# Varying a minibinder against a Campylobacter DUF4435 protein

The target was a DUF4435 domain-containing protein from Campylobacter, possibly just one domain of the full protein. Its binding site combined a helix and the loop after it with a second, mostly looped stretch much later in the chain.

Target sequence: MVIFVEGLNDEEFLKGYLDYLSTRFKKTINFKIIEVGRNKKLKSNKDIKKYKNDIREVEKVKIIFDADNDLEAARENIKEQLGDELFDKCEIFLIPNNKDRGNLETLIENIAKEECVLKCFDHYTECLKTLQEKNQNIKLPAKKSKVYAYNHSFGYKNGNENYIIDNRYFNLESEYLNPLKEFLLK

Starting binder, a 67-residue minibinder: VTPEEEEELPDLMLDMFGLYFKYGPESYSDEYKRVFNLMKTDPKAFRREMRRLKRLLKEYQELERKQ

Predicted starting complex, target first:
Amino acid sequence: MVIFVEGLNDEEFLKGYLDYLSTRFKKTINFKIIEVGRNKKLKSNKDIKKYKNDIREVEKVKIIFDADNDLEAARENIKEQLGDELFDKCEIFLIPNNKDRGNLETLIENIAKEECVLKCFDHYTECLKTLQEKNQNIKLPAKKSKVYAYNHSFGYKNGNENYIIDNRYFNLESEYLNPLKEFLLK
Amino acid sequence: VTPEEEEELPDLMLDMFGLYFKYGPESYSDEYKRVFNLMKTDPKAFRREMRRLKRLLKEYQELERKQ
């Protein structure tokens, strides 16, 4: 199974989740995850170009990108980049659940076990918004900051771009993950 | 190996899932797949690795407790 994703955080999350599913269902899952950067770069990705040129030996290809603000726009962008022939051979999943708007952070926040820790970050962000009214130099946290702060609360010293999914602090059995689980196991 | 022994590996790896991401020296996937393959290719090595992994779980639990 070959999976194309937008960024390193998507890759790290999916590696961890597939490892969880492998052991949860008592089997080995063979997968390769290829990070392409932003969804605009799917067309120019060298591994996609190889796939496009070698139709006869096509493995099952999956594309897991963010839905962002509009699922149909996200799906159409993938179609424009791949062309109709390759698009019809690929399976597509739009984070968080192939239905709602959002991104990886949306998905991770919905499976976090310690919701109160996330609420503390929200209060901090609201405090900064108030201060920003008096001092426009104050910037609000980036999208990723909330998930990083969540992990730091449980002793992870890594503040970088890699997400760590620990099933003690993330509910990897959540029904919220069922659309993604079913997509990965089909 | 017996069917009961085959089920023991994934159960053990699942029990240490979060701890292995925190304390483990290698890829969780590579560790699981390597030991999984030993079930069929080298049952003696498989049983030795199972004892090692059980010891690792206890060590990781102790490291977590000291935090």
């Amino acid at each position: 199974m070959v999976i194309f994703v937008e960024g390193l955080n998507d890759e790290e999350f999916l590696k961890g989740y597939l490892d969880y599913l492998s052991t949860r269902f008592k089997k080995t899952i063979n997968f390769k995850i290829i990070e392409v950067g932003r969804n605009k770069k799917l067309k120019s990705n060298k591994d996609i170009k190889k796939y496009k040129n070698d139709i006869r030996e096509v493995e099952k290809v999956k594309i897991i990108f963010d839905a962002d603000n509009d699922l149909e726009a996200a799906r159409e962008n993938i179609k424009e980049q791949l062309g109709d022939e390759l698009f019809d051979k690929c399976e597509i999943f739009l984070i968080p659940n192939n239905k709602d708007r959002g991104n990886l952070e949306t998905l991770i926040e919905n499976i976090a076990k310690e919701e109160c820790v996330l609420k503390c970050f929200d209060h901090y962000t609201e405090c900064l918004k108030t201060l920003q009214e008096k001092n426009q130099n104050i910037k609000l946290p980036a999208k990723k900051s909330k998930v990083y702060a969540y992990n730091h609360s449980f002793g992870y010293k890594n503040g970088n771009e890699n997400y760590i999914i620990d099933n003690r602090y993330f509910n990897l059995e959540s029904e919220y993950l069922n659309p993604l689980k079913e997509f990965l196991l089909k | 190996v017996t069917p009961e022994e085959e089920e023991e590996l994934p159960d053990l790896m699942l029990d240490m899932f979060g701890l292995y991401f925190k304390y483990g020296p290698e890829s969780y996937s590579d560790e699981y797949k390597r030991v999984f393959n030993l079930m069929k290719t080298d049952p003696k090595a498989f049983r030795r690795e199972m004892r090692r992994l059980k010891r690792l779980l206890k060590e990781y639990q102790e490291l977590e407790r000291k935090q």

The binder's first helix lay against both parts of the site, from the target's Y20 and K26 to its N167 and R168. The second helix met target residues between D19 and I29, and the third reached R168. Every structure here was predicted, and every verdict on binding was computed from those structures rather than measured.

A script chose the replacements, all in the binder. Each variant was built on and compared with the best design so far, called the parent, and was carried forward only if it came out ahead.

## P10→L

Our model suggested that P10→L greatly hindered recognition of the target. The first-helix proline had rested against the target's T23 and K26, and with leucine the binder could no longer be placed reliably. Leucine is hydrophobic and usually suits a helix better than proline, so the old contacts offered no clear explanation.

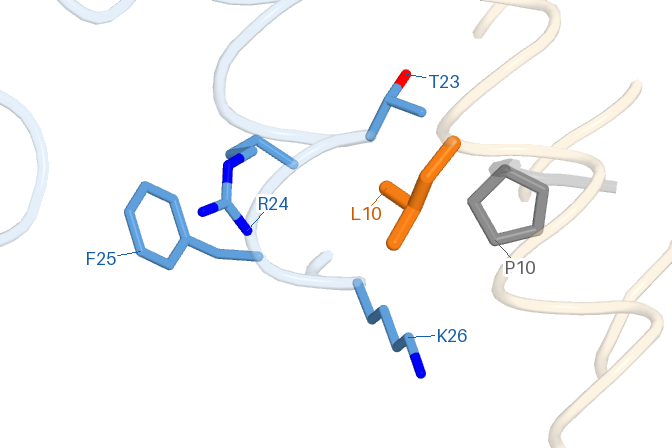
P10→L near the target's T23, R24, F25 and K26, with the old side chain gray, the new one orange and target residues blue. These views use one predicted model apiece and draw its polar contacts as dashes; only those that persist from model to model count as bonds in the text.

## P10→Q + F17→N

P10→Q + F17→N likely made a much poorer binder than the parent. F17 had sat at the center of the interface, its ring touching the target's D19, Y20, N167 and L172. A small polar asparagine would cover little of that surface, but no dependable complex emerged, and the change at position 10 may have contributed too.

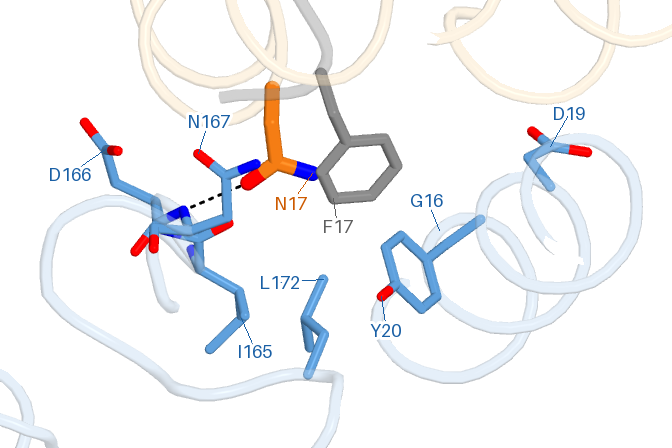
F17→N among the target's G16, D19, Y20, N167 and L172.

## M16→L + F17→H

With M16→L + F17→H applied, predicted binding was reduced. The binder's M16 had made no consistent contact with the target, which made the smaller, more polar ring at position 17 the more obvious suspect. The variant's placement was uncertain, however, and the two effects could not be separated.

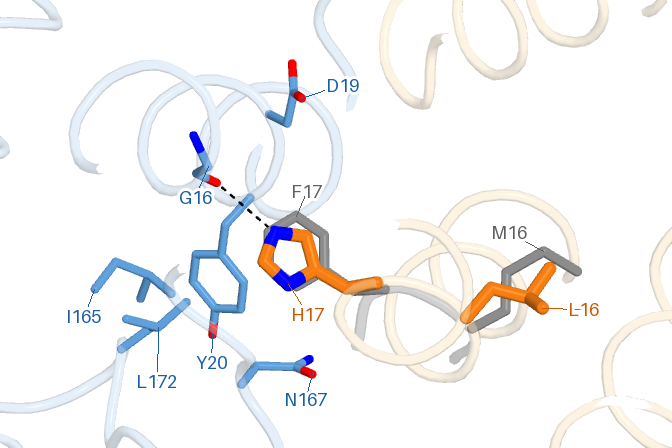
M16→L + F17→H, with the target's G16, D19, Y20 and N167.

## L14→Y + G18→E

After L14→Y + G18→E, computed affinity fell far below the parent's. L14 had leaned on the target's Y20 and R24, while the backbone of G18 hydrogen-bonded to its N167. Both replacements added bulk where the first helix ran close to the target, so either may have caused crowding, though the model was too uncertain to show it.

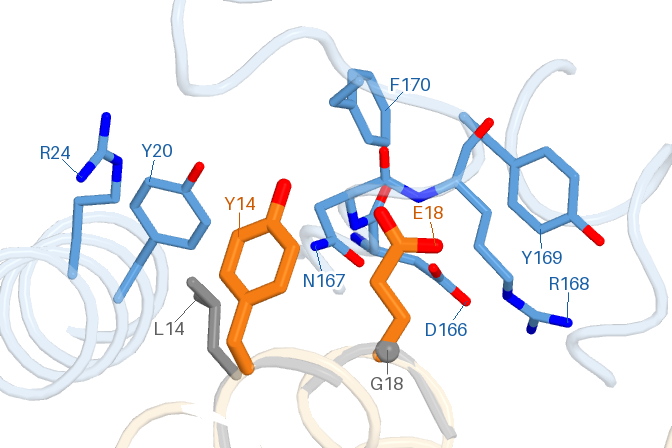
L14→Y + G18→E laid onto the earlier design's pose, beside the target's Y20, R24, N167 and R168.

## G18→T + F36→L

The model suggested that G18→T + F36→L severely impaired recognition. Threonine put a branched side chain where glycine had allowed a close approach to the target's N167. In the second helix, leucine removed the ring that had lain against the target's K27 and T28. Either could have mattered, and no reliable arrangement of the two proteins was found.

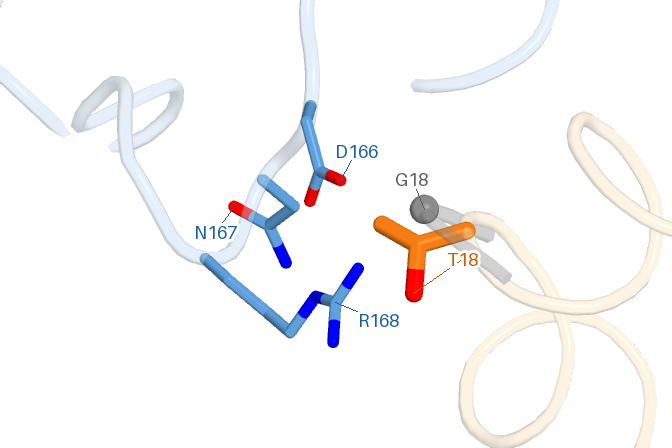
G18→T beside the target's D166, N167 and R168.

## P10→Y + F17→W

P10→Y + F17→W was expected to give a far weaker binder than the parent, and its position on the target was unresolved. Tryptophan kept position 17 aromatic, but may have been too large for the space between the target's Y20 and N167. The tyrosine, replacing a proline that had touched the target's T23 and K26, could equally have been responsible.

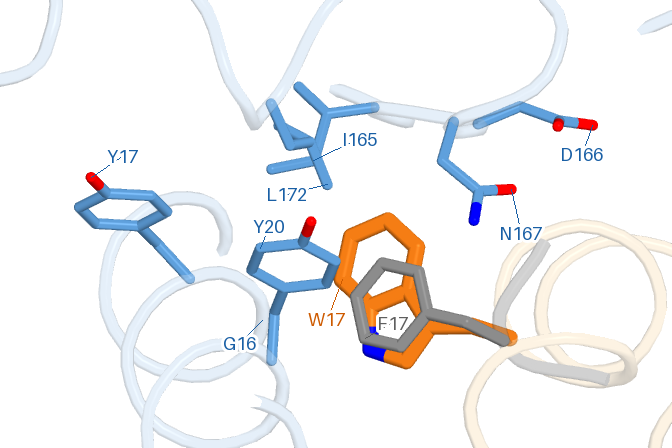
F17→W among the target's G16, Y17, Y20, N167 and L172.

## L14→I + F17→K

With L14→I + F17→K, modelled binding dropped sharply. Both original residues had touched the target's Y20. Isoleucine kept the hydrophobicity but branched closer to the backbone, while lysine exchanged a flat ring for a flexible, charged chain. The shared patch was plausibly disrupted, although there was no trustworthy complex to inspect.

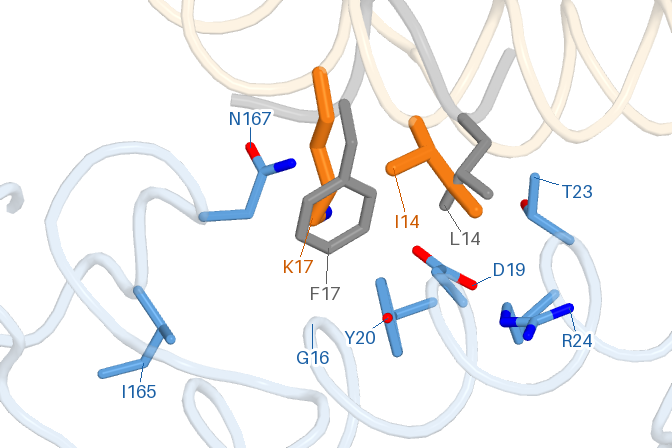
L14→I + F17→K near the target's D19, Y20, R24 and N167.

## L14→K

For L14→K, predicted affinity was greatly diminished. The binder found no settled position, and this time a single replacement was responsible. Leucine had presented a compact nonpolar surface to the target's Y20 and R24. Lysine probably fitted that surface less well, and also brought a positive charge toward the arginine.

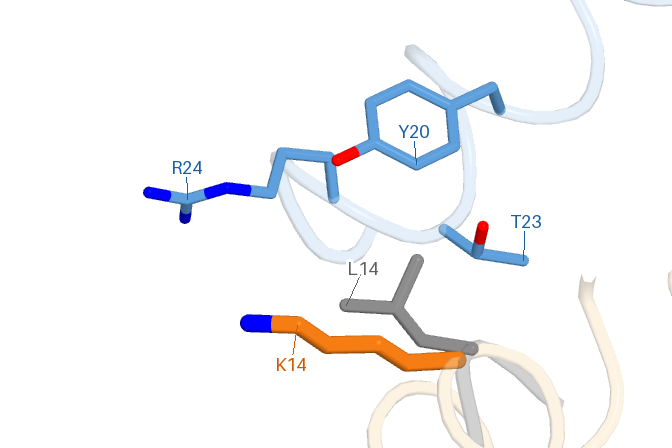
L14→K laid onto the earlier design's pose, beside the target's Y20, T23 and R24.

## E26→R

Our model suggested that E26→R greatly enhanced recognition of the target. The glutamate, in a binder loop, had made no lasting contact, whereas the arginine formed a salt bridge with the target's E161. Reversing the charge presumably turned an unfavorable neighbor for that acid into a partner. Elsewhere, the binder's Y32 gained a hydrogen bond to the backbone of the target's S22, and its F21 lost contact with the target's G16. This variant became the parent.

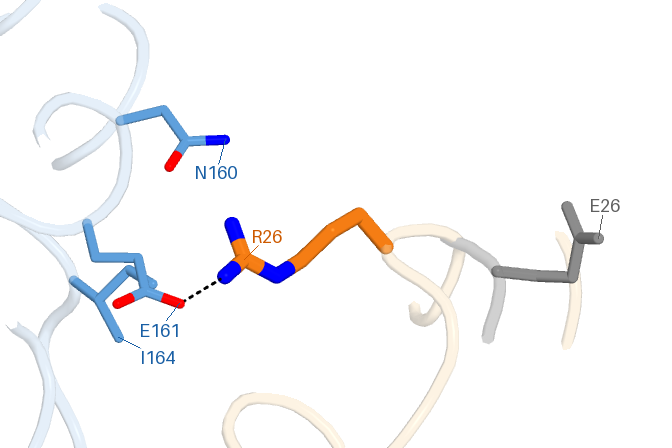
E26→R near the target's N160, E161 and I164.

## Y32→S + E64→Q

Y32→S + E64→Q likely made a much poorer binder than the new parent. Y32 had lain along the target's S22, T23, K27 and T28, hydrogen-bonding to the backbones of S22 and K27. Serine retained a hydroxyl but had neither the reach nor the ring. Glutamine also removed the charge behind E64's salt bridge with the target's R168. No credible complex was obtained, and the cost could not be divided between them.

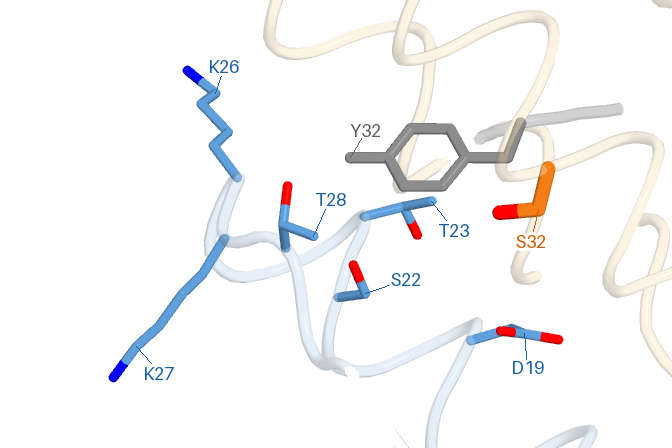
Y32→S beside the target's S22, T23, K27 and T28.

## F17→H

With F17→H applied alone, predicted binding was strongly reduced. Histidine still touched the target's Y20 and N167 and added a hydrogen bond to the backbone of its G16, but gave up phenylalanine's contacts with D19 and L172. The binder's Y32 also lost its bond to the target's S22, and its F36 lost contact with the target's K27. The new polar bond apparently could not make up for a larger, more hydrophobic ring.

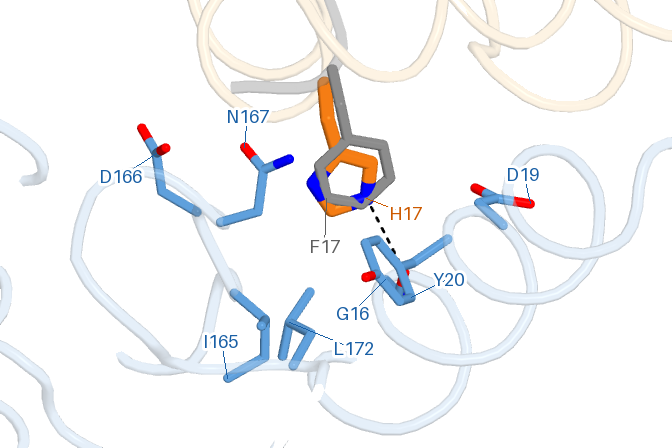
F17→H among the target's G16, D19, Y20, N167 and L172.

## L19→R

Computed affinity after L19→R was far below the parent's. The leucine had rested against the target's R168, whose long side chain offers nonpolar surface as well as charge. An arginine here would set like charges side by side, close to the binder's already positive K22. Repulsion was a reasonable inference, though the variant could not be positioned with any certainty.

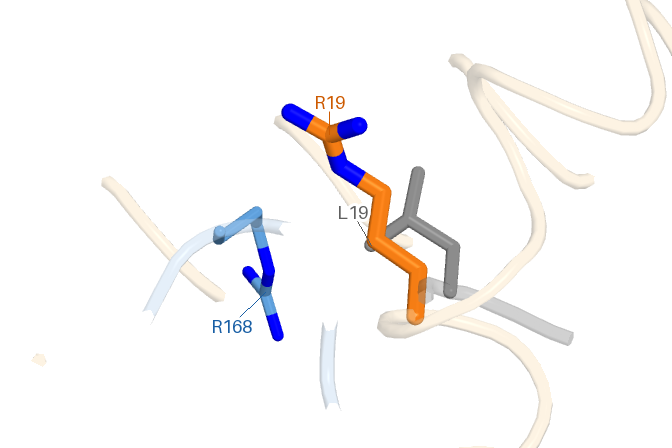
L19→R beside the target's R168.

## S29→G + K33→S

The model suggested that S29→G + K33→S hindered recognition. Glycine still hydrogen-bonded to the target's D19, now through its backbone. K33 had lain against the target's T28 and bonded to the backbone of its I29, whereas the short serine only grazed T28. The binder's R26 salt bridge and Y32's bond to the target's S22 also disappeared, so the second helix may have been less well seated overall.

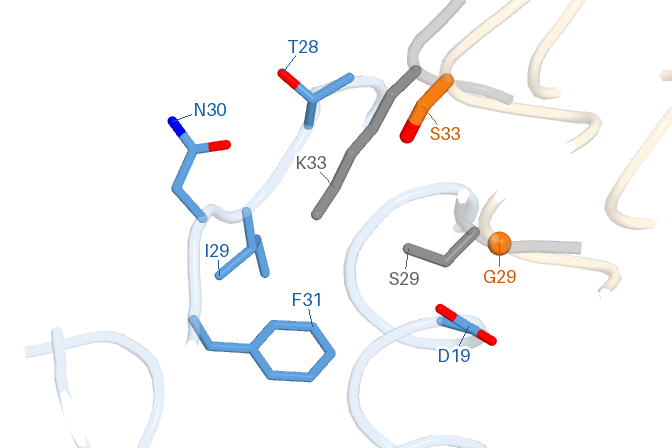
S29→G + K33→S near the target's D19, T28 and I29.

## P10→F + F21→R

P10→F + F21→R was predicted to give a better binder than the parent. F10 kept the contact with the target's K26 but not with T23. At position 21, a ring resting on the target's I164 gave way to an arginine that hydrogen-bonded to the backbone of I165, a suitable partner for a long donor side chain.

The binder's L14 gained contact with the target's T23 and a backbone hydrogen bond to N167, and its E64 bonded to the target's Y169. In exchange, the binder's E7 no longer nestled against the target's K26, D11 lost its salt bridge to that lysine, and F17 left the target's L172. Neither replacement could be credited alone, and both were carried into the next parent.

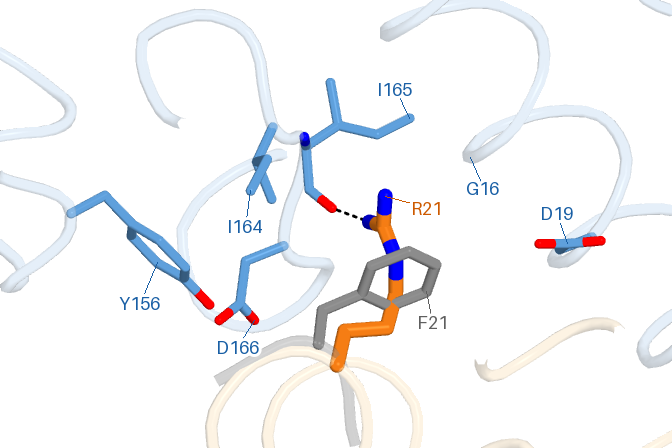
F21→R near the target's Y156, I164, I165 and D166.

## F17→L + R21→L

With F17→L + R21→L applied, modelled binding was greatly reduced, and the binder had no well-defined placement. In the parent, F17 had touched the target's G16, D19, Y20 and N167, and leucine offered less surface for that job. At position 21, leucine could not supply the side-chain hydrogen bond to the target's I165. Hydrophobicity alone did not seem enough for this pair of positions.

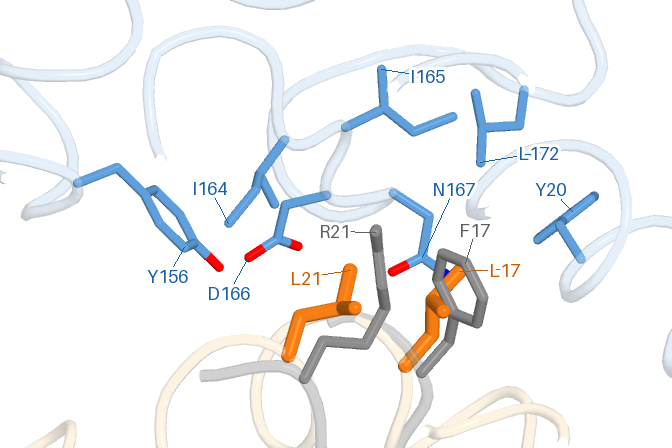
F17→L + R21→L laid onto the earlier design's pose, among the target's Y20, I164, I165 and N167.

## F10→P + M16→L

For F10→P + M16→L, predicted affinity was diminished relative to the parent. The restored proline still touched the target's K26, and leucine at 16 stayed as uninvolved as methionine. Farther away, the binder's G18 and R21 lost their hydrogen bonds to the target's N167 and I165. These losses seemed to outweigh renewed contacts from F17 to the target's L172 and from K33 to its T28, and an eased repulsion between the binder's K22 and the target's R168. The result hinted that F10 helped, but M16→L clouded the comparison.

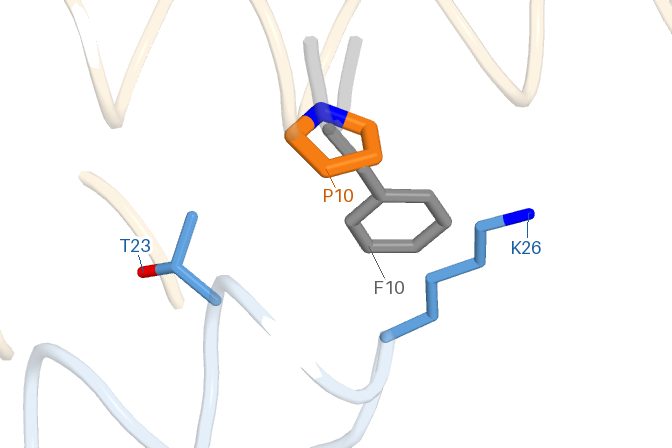
F10→P beside the target's T23 and K26.

## L19→Y + E64→D

Our model suggested that L19→Y + E64→D greatly hindered recognition. Tyrosine still lay against the target's R168 and aspartate kept the salt bridge to it, but the shorter acid lost the hydrogen bond to the target's Y169. The binder's R21 traded its bond to the target's I165 for contact with I164, while F36 left the target's K27 and F17 regained L172. A shift in the binder's seating might account for this, though the contacts only partly explained so large a drop.

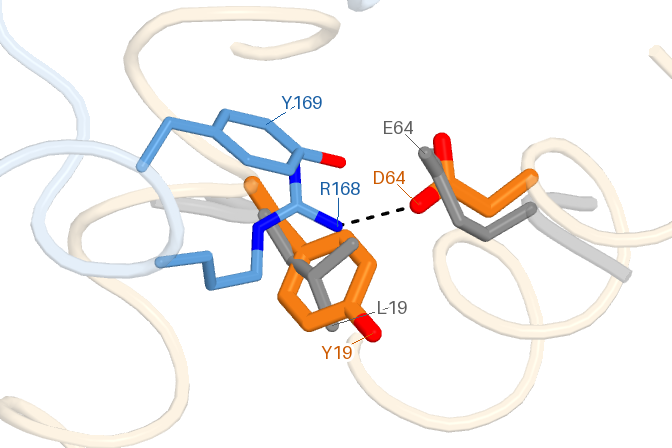
L19→Y + E64→D beside the target's R168 and Y169.

## The resulting design

The best design carried P10→F + F21→R + E26→R. It had a confidently modelled interface and was predicted to bind far better than the starting design.

Final sequence: VTPEEEEELFDLMLDMFGLYRKYGPRSYSDEYKRVFNLMKTDPKAFRREMRRLKRLLKEYQELERKQ

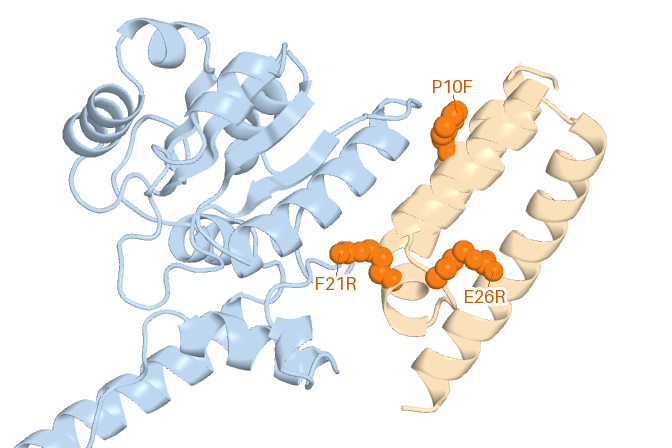
The whole final complex, with the target pale blue, the binder pale orange and the side chains that differ from the start as orange spheres.

## What this target wants from a binder

The predictions favored a first helix with a nonpolar core: L14 against the target's Y20, T23 and R24, F17 between its Y20 and N167, and L19 against its R168. Every variant that altered these residues fared worse, although only L14→K, F17→H and L19→R were tested singly. Glycine at 18, close to the target's N167, also looked worth keeping, on evidence from paired replacements.

Around that core, the predictions favored long, positively charged side chains at binder positions 26 and 21. R26, near the target's E161, gave the largest predicted gain, though its salt bridge was not among the final model's contacts. R21 reached the backbone of the target's I165 and was favored together with F10 against the target's K26. The best design also kept S29 bonded to the target's D19, the rings of Y32 and F36 along its S22–T28 stretch, and E64 spanning its R168 and Y169, all supported only by paired changes.

The predictions argued against new positive charge at binder positions 14 and 19, which face target arginines, against a polar substitute for F17, and against leucine at 10. More tentatively, they disfavored adding a side chain at 18 or shortening those at 32, 33 and 64.